Engineer: The target is the sulfur carrier subunit of molybdopterin synthase from Actinomycetota, and the site spans strands, loops and part of a helix.

Target sequence: MATLRLFAQARDAAGTSSETFEADTVGGVLDQATEQFGDLFGQILGASKVWCNGEPADSATPVNANDEVAVLPPVSGG

Starting antibody Fv: VH: QVQLVQSGAEVKKPGASVKVSCKASGYSFIYSAINWVRQAPGQGLEWMGEIIMFFGVAYYDEKFQGRVTMTRDTSISTAYMELSRLRSDDTAVYYCARASDSDYDSLYYWGQGTTVTVSS VL: DIQMTQSPSFLSASVGDRVTITCRASQSIKDILAWYQQKPEKAPKRLIYKASTLDSGVPSRFSGSGSGTEFTLTISSLQPEDFATYYCQQSSGASLTFGQGTKLEIK

How do they meet?

Analyst: Every structure and binding change here is a computational prediction, not an observation. HC and LC mark the antibody's heavy and light chains, each numbered sequentially; residues without a chain label are the target's. HC I52, HC F55 and HC Y59 cover a hydrophobic patch around F7, W51 and L72. HC E50 forms a salt bridge with R11, and both CDR3 loops hydrogen-bond along the stretch from R11 to S17.

Engineer: True or false: HC D105E with LC G93W makes a weaker binder.

Analyst: True, predicted binding is far weaker. Originally, HC D105 hydrogen-bonds to S17, and the LC G93 backbone to R11. The mutant has no reliable pose, so either enlargement could be responsible. The start remains the working design.

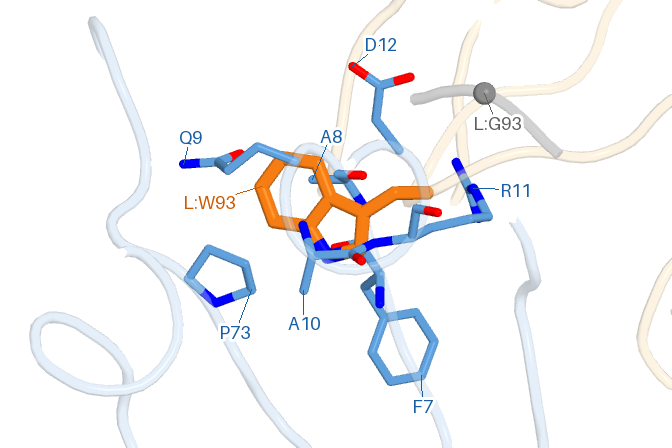
LC G93W laid onto the earlier pose near R11 and D12, with old side chains gray, new ones orange and target residues blue. Each close-up shows one of several predicted models, with close polar atoms joined by dashes; the description keeps to bonds found in a majority of the models.

Engineer: Would LC G93Q bind less well than the working design?

Analyst: No, about as well in the model, and it is not kept. Glutamine trades the R11 bond for packing against D12. HC Y31 gains hydrogen bonds while HC Y59 and LC A94 lose contacts, perhaps balancing out.

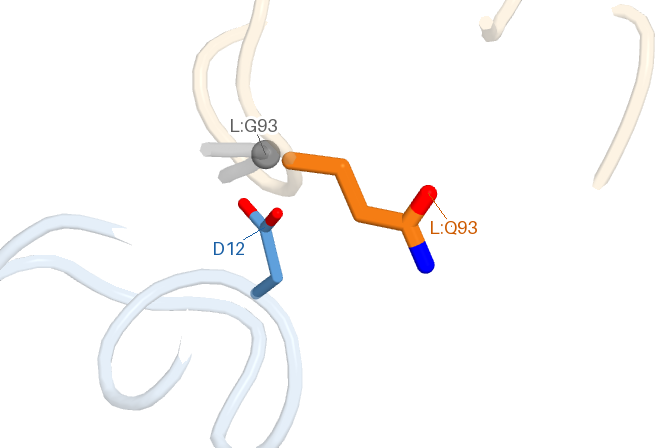
LC G93Q beside D12.

Engineer: Should I expect HC I52W to leave binding intact, or change it?

Analyst: Expect a large change for the worse. Isoleucine rests against F7, whereas the tryptophan mutant cannot be placed confidently. Its double ring is probably too bulky here.

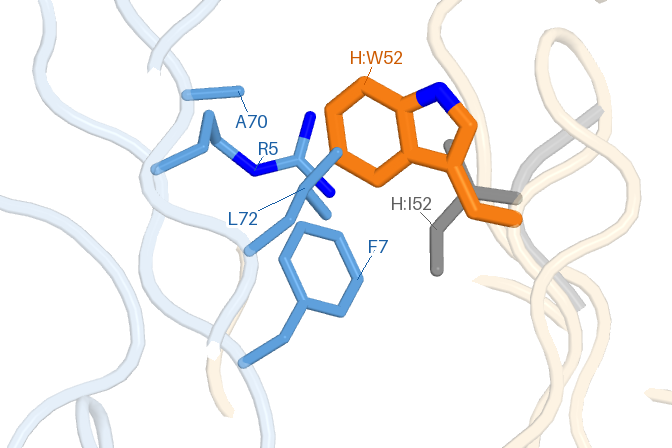
HC I52W near F7, A70 and L72.

Engineer: Does combining HC D105Y, LC G93Y, LC A94Y and LC L96W strengthen the hold?

Analyst: No, modelled binding gets much weaker. The original residues bond to S17 and R11 and touch A8 and D12. No dependable pose emerges with the aromatics, which may collectively crowd this polar region.

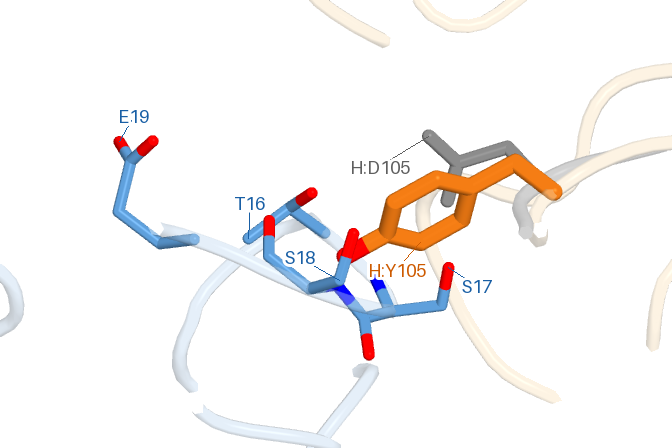
HC D105Y laid onto the earlier pose near T16 and S17.

Engineer: Could HC F54W with LC S92D weaken the interaction?

Analyst: Yes, it is predicted to weaken greatly. HC F54 lies against G54, and LC S92 bonds to the G15 backbone. Added bulk or charge may suit these close approaches poorly, but the mutant's contacts are uncertain.

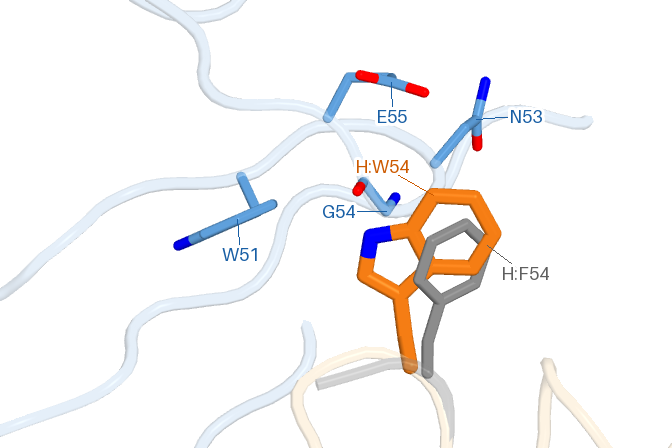
HC F54W laid onto the earlier pose near W51 and G54.

Engineer: True or false: LC S92H weakens binding.

Analyst: True, according to the prediction. Serine's small hydroxyl reaches the G15 backbone, where a histidine ring may not fit. Without a trustworthy pose, that remains an inference.

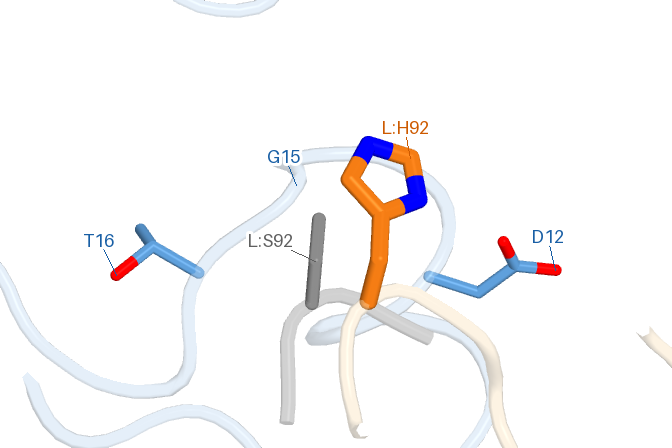
LC S92H near D12, G15 and T16.

Engineer: Would a mutant with HC V57I, HC Y104P, LC I32N and LC S92F bind less well?

Analyst: Yes, less well as computed, with its placement unresolved. It replaces the side chains contacting R5, E68, T16 and G15, and proline restricts the loop, so no single cause stands out.

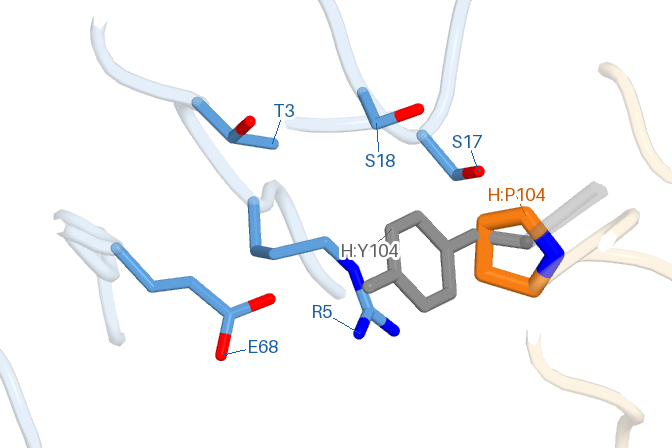
HC Y104P near R5 and E68.

Engineer: Should I expect HC Y31F to preserve binding, or change it?

Analyst: Expect a change for the better; this becomes the working design. The CDR1 tyrosine has no stable contact, but phenylalanine nestles against W51, N53, E68 and A70, and HC I30 now meets N53. Losing the hydroxyl probably makes the ring easier to bury.

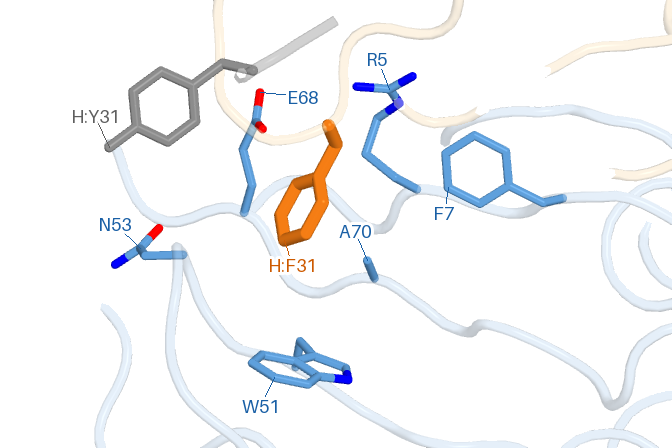
HC Y31F near W51, N53, E68 and A70, with the old binder laid onto the new pose.

Engineer: Does LC K30R strengthen the hold?

Analyst: Yes, predicted binding strengthens, and it is kept. Lysine bonds to the A14 backbone, while arginine only grazes A14, G15, T16 and E19. These contacts do not explain the gain.

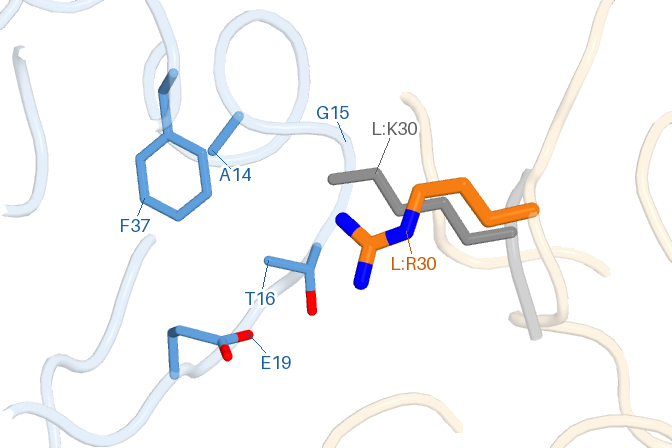
LC K30R near A14, G15, T16 and E19.

Engineer: Could HC Y59I weaken the interaction?

Analyst: Yes, the model weakens it sharply. Tyrosine covers F7, A8 and P73 and bonds to the P73 backbone. Isoleucine retains only A8, and LC G93 loses its R11 bond. New packing elsewhere apparently cannot compensate.

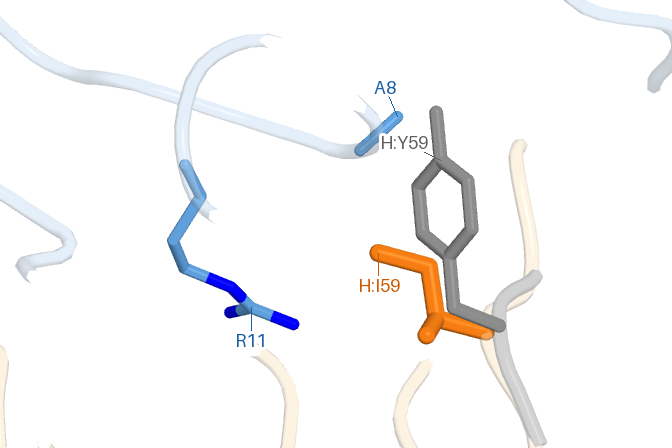
HC Y59I near A8 and R11, with the old binder laid onto the new pose.

Engineer: True or false: LC S92F alone makes a weaker binder.

Analyst: True, computed binding falls. Phenylalanine still touches G15 but loses the hydrogen bond, and LC I32 leaves T16. Like the histidine result, this suggests a preference for serine's compact hydroxyl.

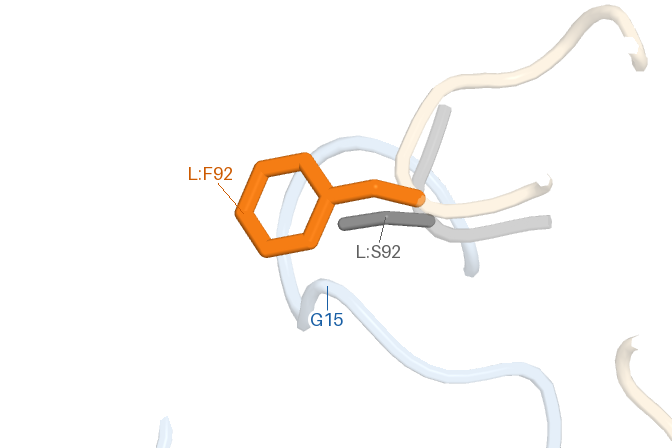
LC S92F beside G15.

Engineer: Would HC F31Y bind less well than the working design?

Analyst: Yes, less well in the prediction. The ring gives up W51, N53, E68 and A70 for G54, supporting the idea that its hydroxyl resists burial. Phenylalanine stays.

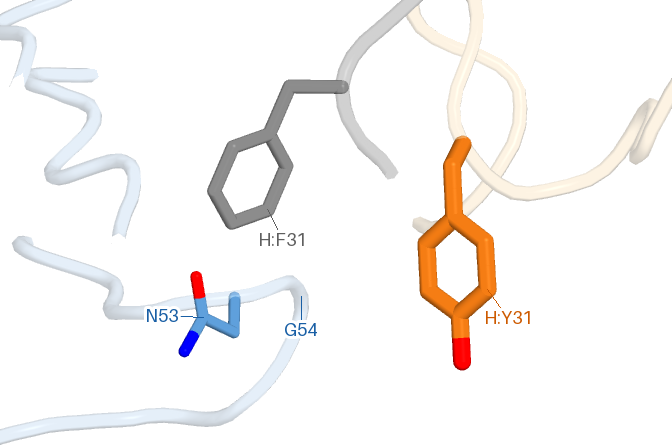
HC F31Y near N53 and G54, with the old binder laid onto the new pose.

Engineer: Should I expect HC Y104K, HC D105N, LC I32V and LC S91G together to change binding?

Analyst: Expect an improvement; all are carried forward. Asparagine keeps aspartate's S17 bonds and adds one to T16, plausibly because its amide can donate as well as accept. Lysine retains tyrosine's packing against R5 and S18 despite sharing R5's charge, while the smaller LC residues only brush the target. No substitution can be credited separately.

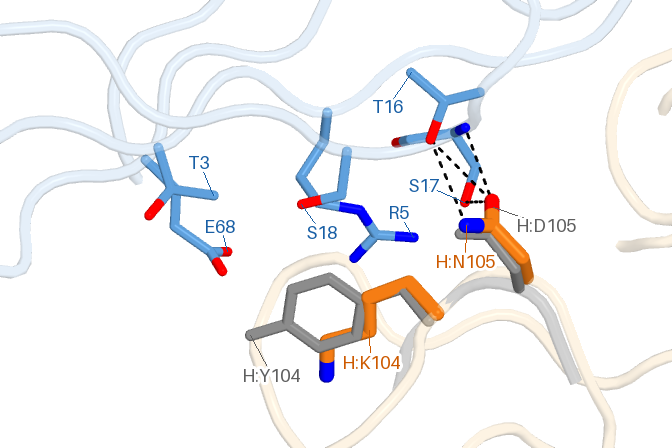
HC Y104K and HC D105N near R5, T16, S17 and S18.

Engineer: Does LC A94I tighten the hold?

Analyst: No, modelled binding stays roughly where it is, so alanine remains. Isoleucine keeps the A8, R11 and D12 contacts and adds Q9, suggesting spare room but little to gain by filling it.

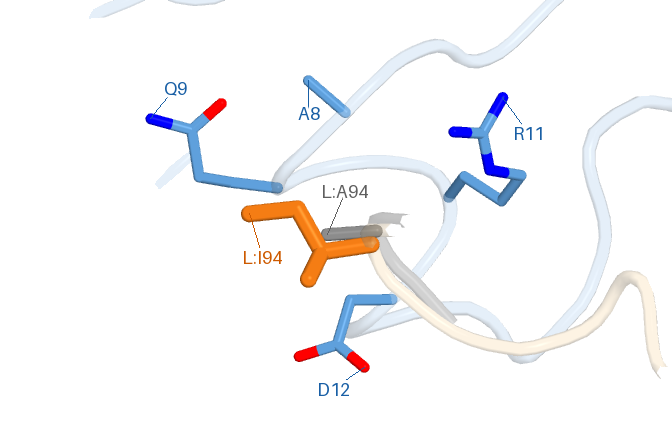
LC A94I near A8, Q9, R11 and D12.

Engineer: Could HC I30L with HC Y59I weaken the interaction?

Analyst: Unlikely; the pair is predicted to strengthen it and joins the working design. Leucine keeps the N53 contact, and HC I59 again retains only A8. However, HC F31 gains F7, HC F55 gains A70, and HC V57 gains L72, suggesting a resettled hydrophobic patch. Since HC Y59I fares badly alone in the earlier design, the difference could come from leucine or the intervening substitutions.

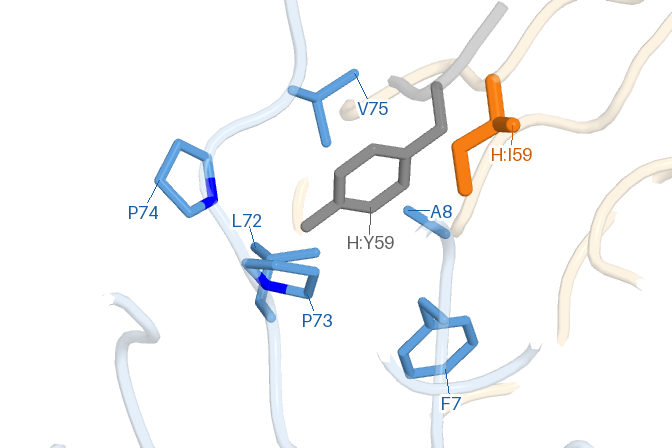
HC Y59I near F7, A8, P73 and V75.

Engineer: True or false: LC G91R weakens binding.

Analyst: True, and the predicted loss is large. Glycine's backbone bonds to R11; the mutant finds no convincing pose. Arginine probably brings too much bulk and positive charge beside R11.

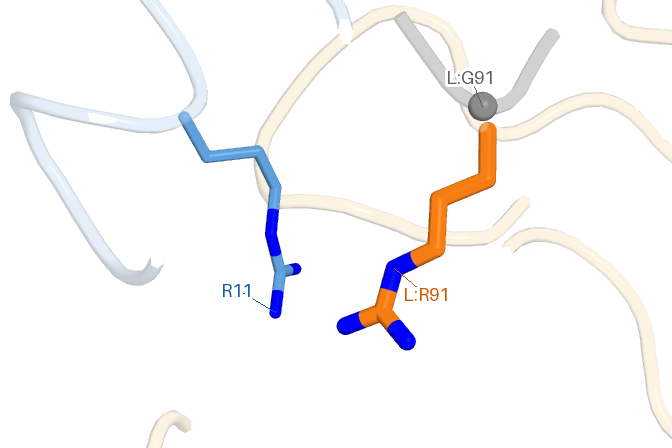
LC G91R beside R11.

Engineer: Would HC F31I, HC I52T, HC F55L and HC K104R together bind less well?

Analyst: Yes, far less well as modelled. The original residues pack against R5, F7, W51, A70 and their neighbors. Shrinking the hydrophobic cluster may loosen it, but the new arrangement is uncertain and the causes are inseparable.

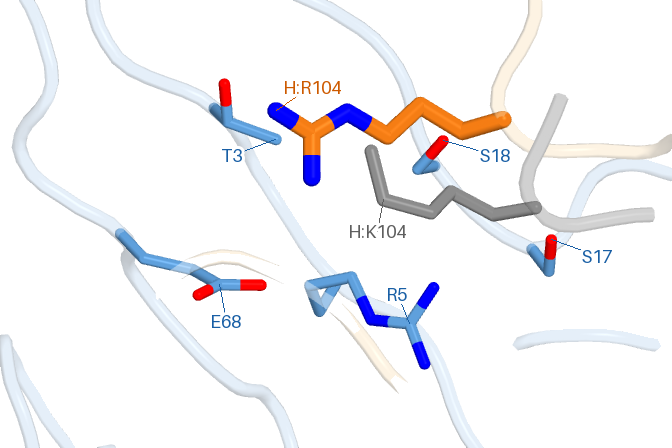
HC K104R near R5, S17 and S18.

Engineer: Which design is best overall?

Analyst: The one carrying HC I30L, HC Y31F, HC Y59I, HC Y104K, HC D105N, LC K30R, LC I32V and LC S91G. It has a confidently modelled interface and is predicted to bind far better than the start.

Final sequence: VH: QVQLVQSGAEVKKPGASVKVSCKASGYSFLFSAINWVRQAPGQGLEWMGEIIMFFGVAIYDEKFQGRVTMTRDTSISTAYMELSRLRSDDTAVYYCARASDSDKNSLYYWGQGTTVTVSS VL: DIQMTQSPSFLSASVGDRVTITCRASQSIRDVLAWYQQKPEKAPKRLIYKASTLDSGVPSRFSGSGSGTEFTLTISSLQPEDFATYYCQQGSGASLTFGQGTKLEIK

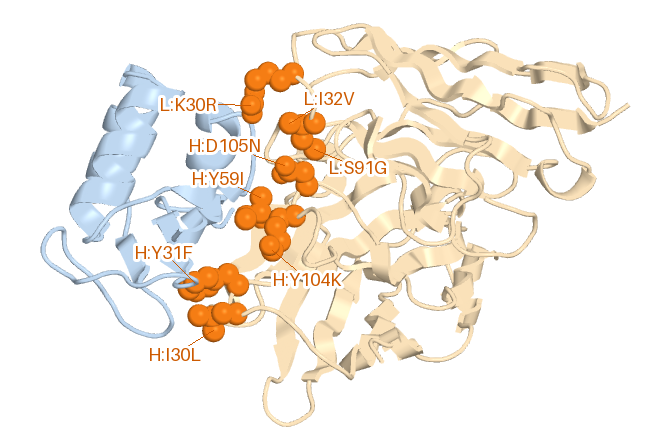
The final complex, with the target pale blue, the binder pale orange and side chains that differ from the start as orange spheres.

Engineer: What does this target want from a binder?

Analyst: The predictions favor fitted hydrophobic side chains over F7, W51, A70 and L72, supplied by HC F31, HC I52, HC F54, HC F55 and HC V57. Alongside, they favor a compact polar network: HC E50 pairing with R11, HC N105 bonding to T16 and S17, LC S92 to G15, and the backbones of LC G91 and LC G93 to R11. Arginine is preferred to lysine at LC 30, while the choice at HC 59 depends on context. They argue against tyrosine at HC 31, tryptophan at HC 52, rings at LC 92 and arginine at LC 91.